Scientist: The target is an archaeal Sm domain-containing protein: MSGNQATNKKPLSALNSNLNKPAYVMLKNGFSYKGVLTKADSQMNLILQEVVEYNSEKPSASLGTVLIRGNNILYIKVGDFLE

The starting binder is a nanobody, numbered sequentially along its chain: QVQLVESGGGSVQAGGSLRLSCAASGNISSIKLMGWFRQAPGKEREGVAALETSNGRTYYADSVKGRFTVSLDNAKNTVYLQMNSLKPEDTALYYCAANTFPSPRLALYAGFYEYWGQGTQVTVSA

Here is the predicted structure of the unmutated complex.
């Protein structure tokens, strides 16, 4: 049980080390979000700013500030990632 | 539906200057942000400079501030990177990139950009 929860979560310290940096968040429903990570909690709930929403790799909307619930996240990349 | 073509790369001695050009074509009216990135062998691609097309606001990496200048010629749909006081650590493949949304905090972040050129090599000898 603990292993499944650990494999589905980013460690909080890695998220906190990357506050105010770029983030890419892929949701379980296939939408993704690029923005600046400004807050994260122990449940992987995130606040992103300057967010652009992507549907099938195409930008679909500019959303400003977005709260993303941790249980909707498939994976997250933080920091200065490429692709 | 945006094509970007870089030119102006080459070899120079340290302290020299180069001007890179990036000509944009296609659906250019949708482009709100244009940027220059570079990648040295074995390193991650990093942001160098960027410009918002609607208001002319510019962004620079700390490592190039005061030495590099980004500018836009709207009539030619061409963005330039003037590189002065070049150093050996500026040696890299330089890419032009474009995006349909602006962002002050993501302007120098490569993962934000949608369209990319093929790059032009800059080599600075000691």

Colleague: All the structures and outcomes here are model predictions, plausible but untested by experiment.

Scientist: In the binder's CDR3 loop, Phe112 rests against the target's Val52. Would the F112Y variant be predicted to bind less well than the starting design?

Colleague: Yes, less well. The model cannot place the binder with confidence, so there are no new contacts to interpret. Perhaps the added hydroxyl fits poorly beside nonpolar Val52.

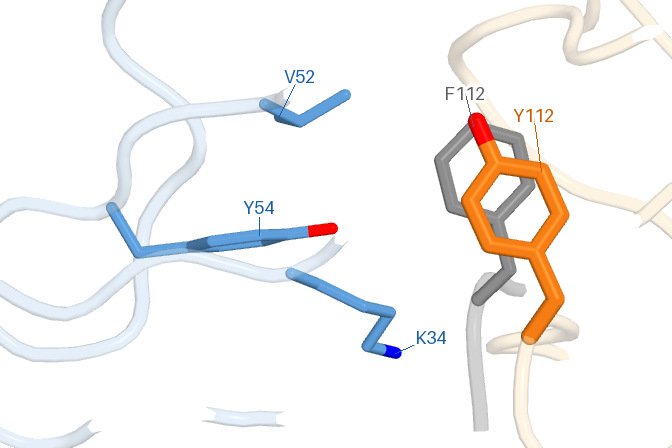
F112Y near the target's Lys34, Val52 and Tyr54, with the old side chain gray, the new one orange and target residues blue. Dashes in these pictures mark polar contacts in a single prediction; the text goes by what most predictions agree on, which may be fewer bonds.

Scientist: Glu114, also in CDR3, touches the target's Pro59. Is E114D harmful or helpful to the modelled complex?

Colleague: Helpful, and this variant becomes the incumbent, our best design so far. Asp114 trades the proline contact for a salt bridge with the target's Lys34, and it hydrogen-bonds to and lies against Tyr54. The shorter side chain seems to put the same charge where it has partners.

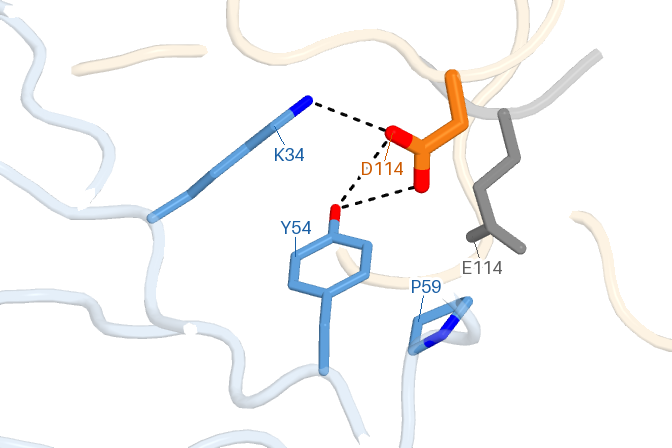
E114D with the target's Lys34, Tyr54 and Pro59.

Scientist: Ala110 in CDR3 makes a backbone hydrogen bond to the target's Asp80 and touches Leu82. What's the predicted verdict on A110K?

Colleague: Favorable: stronger binding, so the swap stays. Lys110 keeps both contacts and adds a salt bridge with Asp80 and a hydrogen bond to its backbone. A long, positive side chain apparently suits this acidic spot on a target loop.

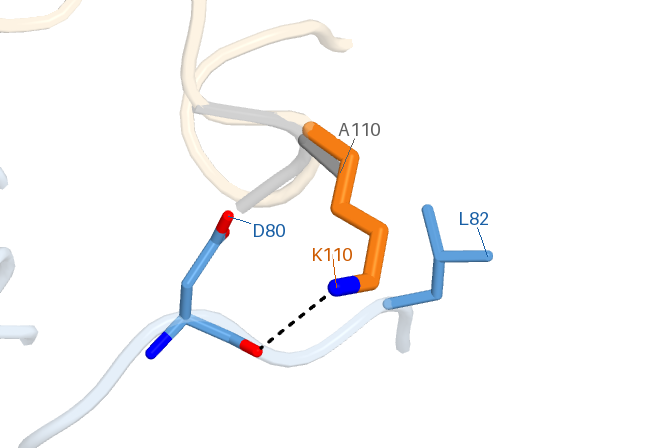
A110K with the target's Asp80 and Leu82.

Scientist: Suppose the incumbent acquires K110Y, replacing the lysine that pairs with the target's Asp80 and touches Leu82. Which way would predicted binding move?

Colleague: Downward, most likely. Tyr110 still meets Leu82, but all its bonds to Asp80 disappear, as does the one from the binder's Gly111 backbone. A neutral ring cannot replace the charge pair, and it may also disturb the neighboring backbone.

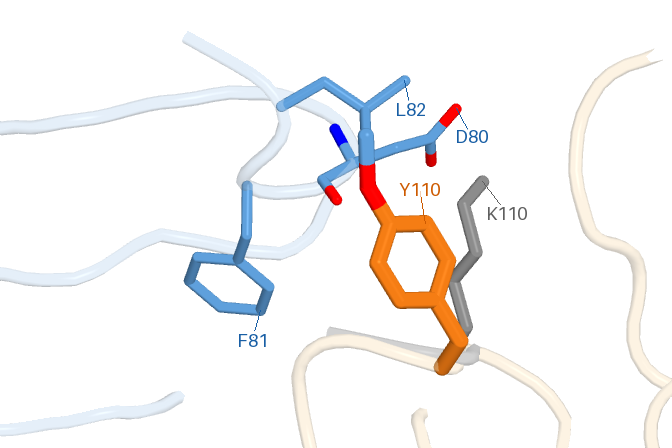
K110Y with the target's Asp80, Phe81 and Leu82.

Scientist: Phe101 in CDR3 lies against the target's Val52, Pro59, Ala61 and Ser62. Does predicted binding get worse or better with F101H?

Colleague: Much worse. His101 keeps Val52 and Pro59 and hydrogen-bonds to Ser62, but loses Ala61. The binder's Lys110 also gives up its bond to the backbone of the target's Asp80. A smaller, polar ring probably covers this largely nonpolar patch less well.

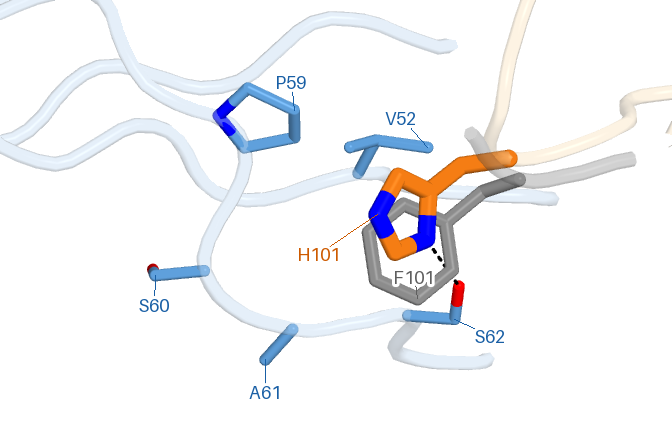
F101H with the target's Val52, Pro59, Ser60, Ala61 and Ser62.

Scientist: Leu33 in CDR1 has no lasting contact with the target. Would L33I be expected to bind less well than the incumbent?

Colleague: Yes, less well. Ile33 makes no lasting contact either, yet CDR3 changes: Gly111 and Phe112 gain backbone bonds to the target's Phe81 and Lys34, respectively, while Phe112 leaves Val52. The effect looks indirect, and these mixed changes don't clearly explain it.

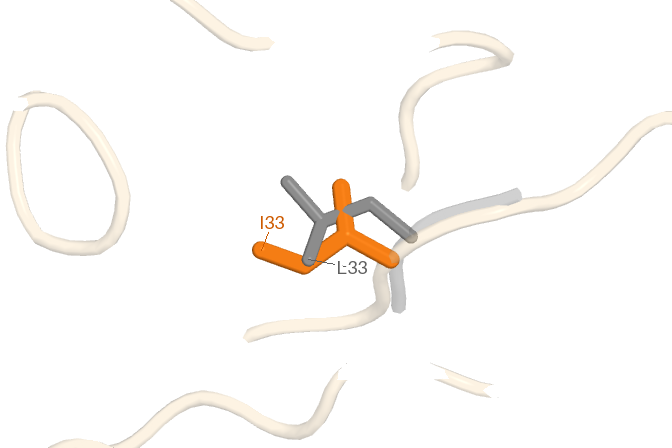
L33I, with no target residue close enough to be drawn.

Scientist: Phe101 covers the target's Val52, Pro59, Ala61 and Ser62, and Leu106, also in CDR3, covers Pro22, Gly35 and Val36. Are F101Y and L106F together harmful or helpful?

Colleague: Very harmful, by prediction, and no reliable arrangement of the complex emerges. Both swaps add bulk at existing contacts, so crowding is plausible, but neither can be singled out.

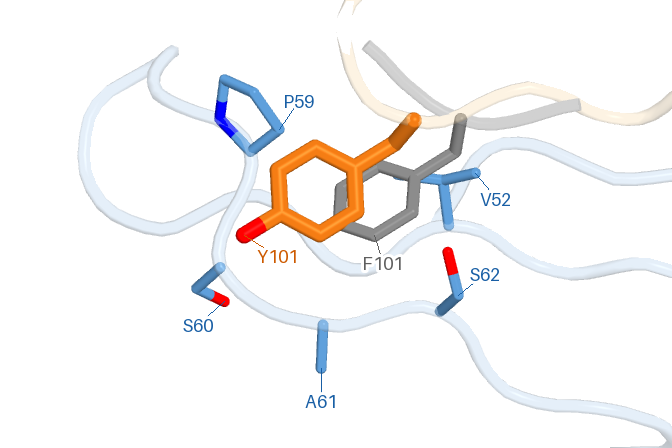
F101Y with the target's Val52, Pro59, Ser60, Ala61 and Ser62.

Scientist: Arg105 in CDR3 lies along the target's Val36, Gln49 and Glu50. It hydrogen-bonds to Gln49 and holds Glu50 through a salt bridge and a backbone hydrogen bond. What's the verdict on R105Y?

Colleague: Unfavorable: far weaker predicted binding, with the binder's placement left uncertain. Tyrosine presumably cannot match arginine's combination of flexible reach, hydrogen-bond donors and positive charge beside Glu50.

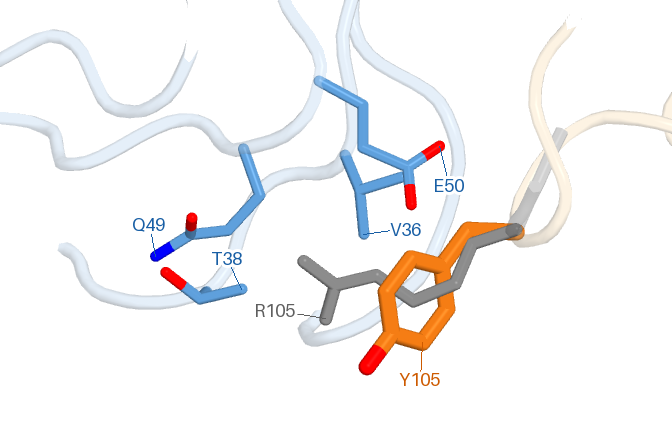
R105Y with the target's Val36, Thr38, Gln49 and Glu50.

Scientist: Gly111 in CDR3 makes backbone hydrogen bonds to the target's Lys34 and Asp80. If the incumbent acquires G111S, where does predicted binding go?

Colleague: Sharply upward, making this the new incumbent. Ser111 retains both bonds, nestles against Asp80 and gives it another hydrogen bond. A small hydroxyl seems to fit without displacing the backbone, and replacing glycine may also steady the loop.

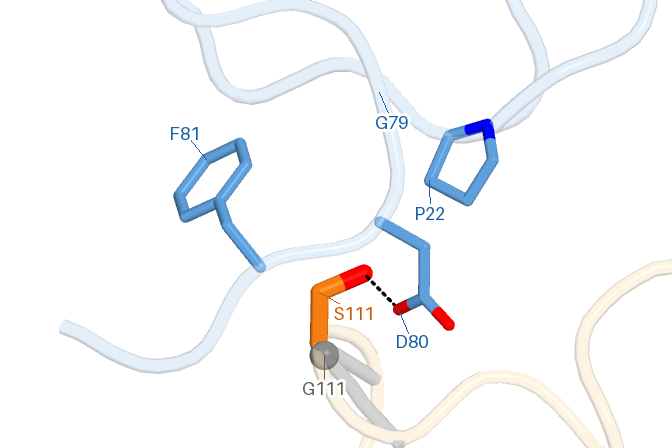
G111S with the target's Pro22, Gly79, Asp80 and Phe81.

Scientist: Ser103 in CDR3 hydrogen-bonds to the target's Glu50. Does binding get worse or better with S103D?

Colleague: Far worse, the model predicts, and it finds no convincing way to seat the binder. The likely cause is replacing a hydrogen-bond donor with a negative charge next to the negative Glu50.

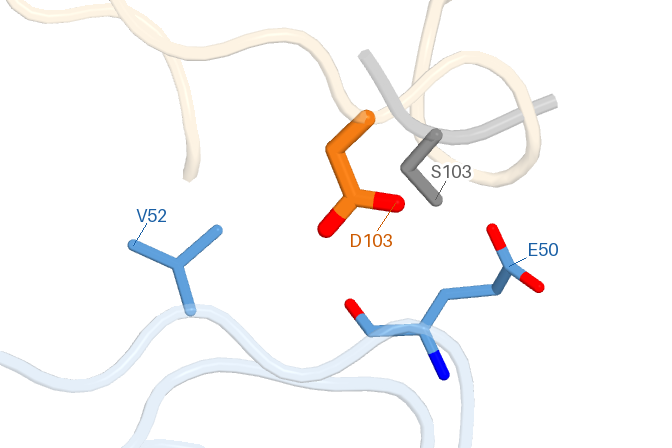
S103D with the target's Glu50 and Val52.

Scientist: Pro102 in CDR3 has no steady partner on the target. Would the P102V variant bind less well than the incumbent?

Colleague: No, about as well in the prediction, so the incumbent stands. Val102 has no steady partner either, though the binder's Thr100 loses its contact with the target's Pro59. The loop seems able to manage without proline's rigidity here.

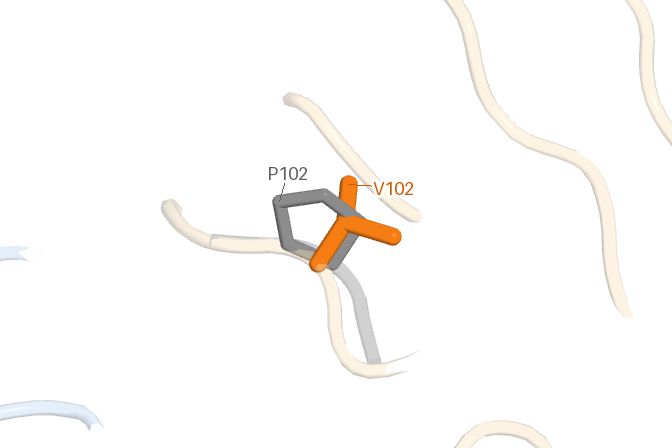
P102V, with no target residue near enough to be shown.

Scientist: Asn99 in CDR3 only grazes the target's Tyr54, and Pro102 still has no regular contact. Is N99H combined with P102V harmful or helpful?

Colleague: Helpful in the model, and both swaps are carried forward. His99 hydrogen-bonds to Tyr54 and leans on the target's Val52, while Val102 stays clear. The binder's Phe101 now also touches Ser60, and Phe112 gains contact and a backbone bond with Lys34, although Thr100 again leaves Pro59. Since P102V alone is neutral, histidine probably drives the gain, though it isn't tried without the valine.

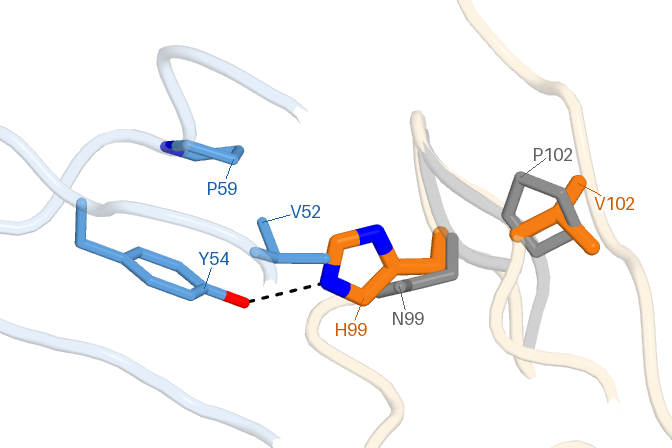
N99H and P102V with the target's Val52, Tyr54 and Pro59.

Scientist: Lys110 now lies against the target's Asp80, Phe81 and Leu82, with its salt bridge and hydrogen bonds to Asp80. What's the verdict on K110P?

Colleague: Unfavorable: weaker computed binding. Pro110 merely brushes Leu82. The binder's Ser111 loses both bonds to Asp80, gaining one to the target's Gly79 backbone, and Phe112 no longer rests on Lys34. Proline has neither a charge nor a backbone NH and, like tyrosine, seems to unsettle its neighbor's hold on Asp80.

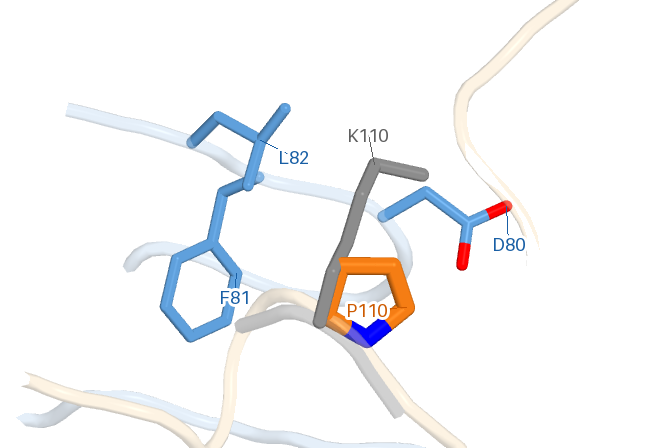
K110P with the target's Asp80, Phe81 and Leu82.

Scientist: His99 touches the target's Val52 and hydrogen-bonds to Tyr54. If the incumbent takes on H99M, which way would predicted binding move?

Colleague: Steeply downward. Met99 keeps Val52 but loses the Tyr54 bond, and the binder's Phe112 stops resting on the target's Lys34. Asparagine is polar but hardly reaches, and methionine reaches but bonds poorly, which suggests histidine works by doing both.

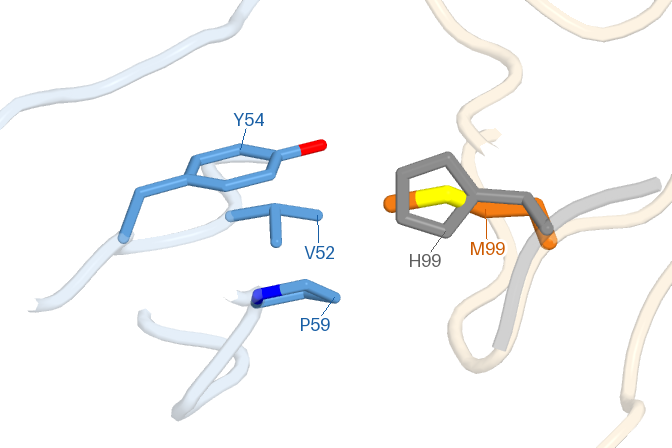
H99M with the target's Val52, Tyr54 and Pro59.

Scientist: Phe101 now spans the target's Val52 and the stretch from Pro59 to Ser62. Is predicted binding worse or better with F101W?

Colleague: Much worse. Trp101 touches Glu50, Val52 and Ser62, abandoning Pro59 through Ala61. The binder's His99 loses both target partners, and framework Arg45 leaves Leu82. New contacts from Ser103 to the target's Glu50, and from Leu106 and Tyr109 to Lys21, don't compensate. The larger ring probably shifts the whole binder.

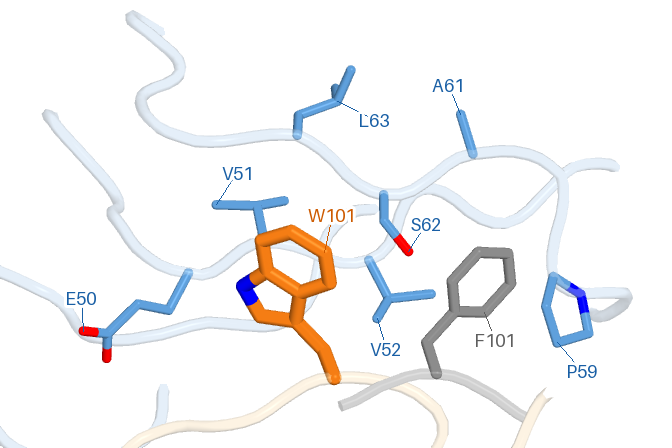
F101W with the target's Glu50, Val51, Val52, Pro59, Ala61, Ser62 and Leu63.

Scientist: Would F101I, replacing that same ring on the target's Val52 and Pro59 through Ser62, bind less well than the incumbent?

Colleague: Yes, far less well, the model says. Ile101 reaches only the target's Glu50 and Val52. The binder's His99 and Arg45 lose the same contacts as with tryptophan, while Ser103, Arg105 and Leu106 gain ones with Glu50, Asn20 and Lys21, respectively. Being hydrophobic apparently isn't enough, since a branched side chain lacks the ring's flat reach.

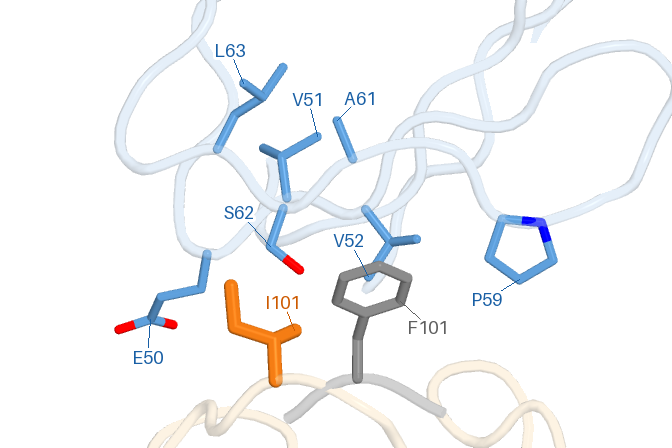
F101I with the target's Glu50, Val51, Val52, Pro59, Ala61, Ser62 and Leu63.

Scientist: And is F101N, an amide in place of the ring covering that patch, harmful or helpful?

Colleague: Harmful in the prediction. Asn101 leaves the patch, touches the target's Glu50 and hydrogen-bonds to the backbones of Val51 and Leu63. The binder's Thr100 and Arg105 gain bonds to Ser62 and Asn20, and Ser103 leans on Glu50. But His99 loses its Tyr54 bond, and Arg105 loses its packing on Gln49 and backbone bond to Glu50. The new bonds may soften the loss relative to isoleucine or tryptophan, without matching phenylalanine's fit.

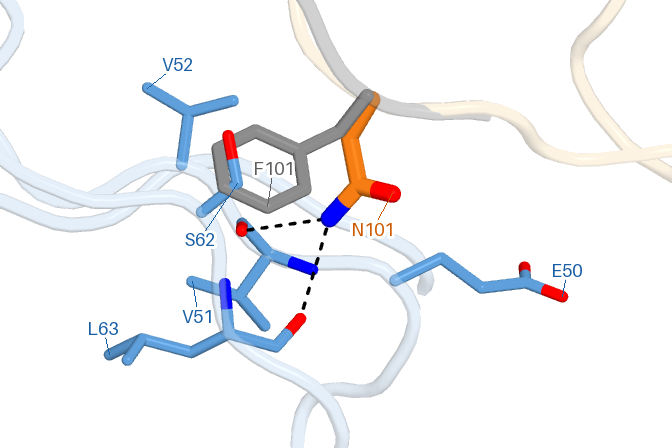
F101N, with the old binder laid onto the new pose, beside the target's Glu50, Val51, Val52, Ser62 and Leu63.

Scientist: Which design comes out best overall?

Colleague: The one carrying N99H, P102V, A110K, G111S and E114D. It has a confidently modelled interface and is predicted to bind far better than the start: QVQLVESGGGSVQAGGSLRLSCAASGNISSIKLMGWFRQAPGKEREGVAALETSNGRTYYADSVKGRFTVSLDNAKNTVYLQMNSLKPEDTALYYCAAHTFVSPRLALYKSFYDYWGQGTQVTVSA

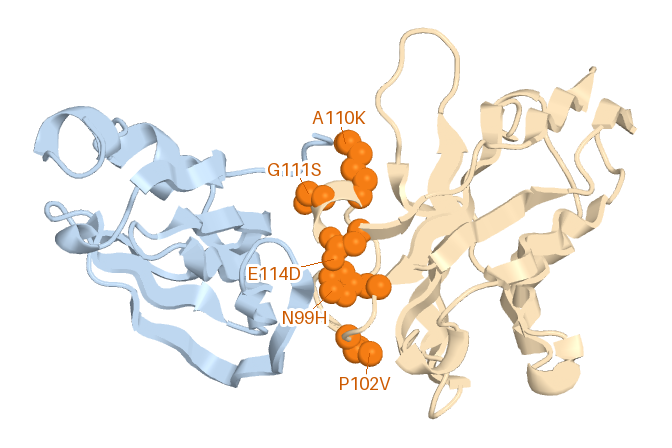
The whole final complex, with the target pale blue, the binder pale orange and side chains that differ from the start as orange spheres.

Scientist: So what does this target want from a binder?

Colleague: The predictions favor a CDR3 that meets its charged residues with complementary partners. The target's Asp80 takes lysine at binder position 110 and a small hydroxyl at 111. Its Glu50 takes arginine at 105 and serine at 103, while its Lys34 and Tyr54 suit a short acid at 114.

Around the target's Val52, they favor phenylalanine at 101 and 112, and a hydrogen-bonding ring, histidine, at 99. The binder's Leu106 and Tyr109 cover the target's Pro22, and framework Arg45 and Trp116 rest on Leu82, though none of these four is varied alone. Position 102 accepts proline or valine.

The predictions argue against an acid beside Glu50, losing the positive charge at 105 or 110, dropping the hydrogen bond from 99, adding a hydroxyl at 112, or changing the size, shape or polarity of Phe101. They also favor keeping Leu33, which seems to matter without steadily touching the target.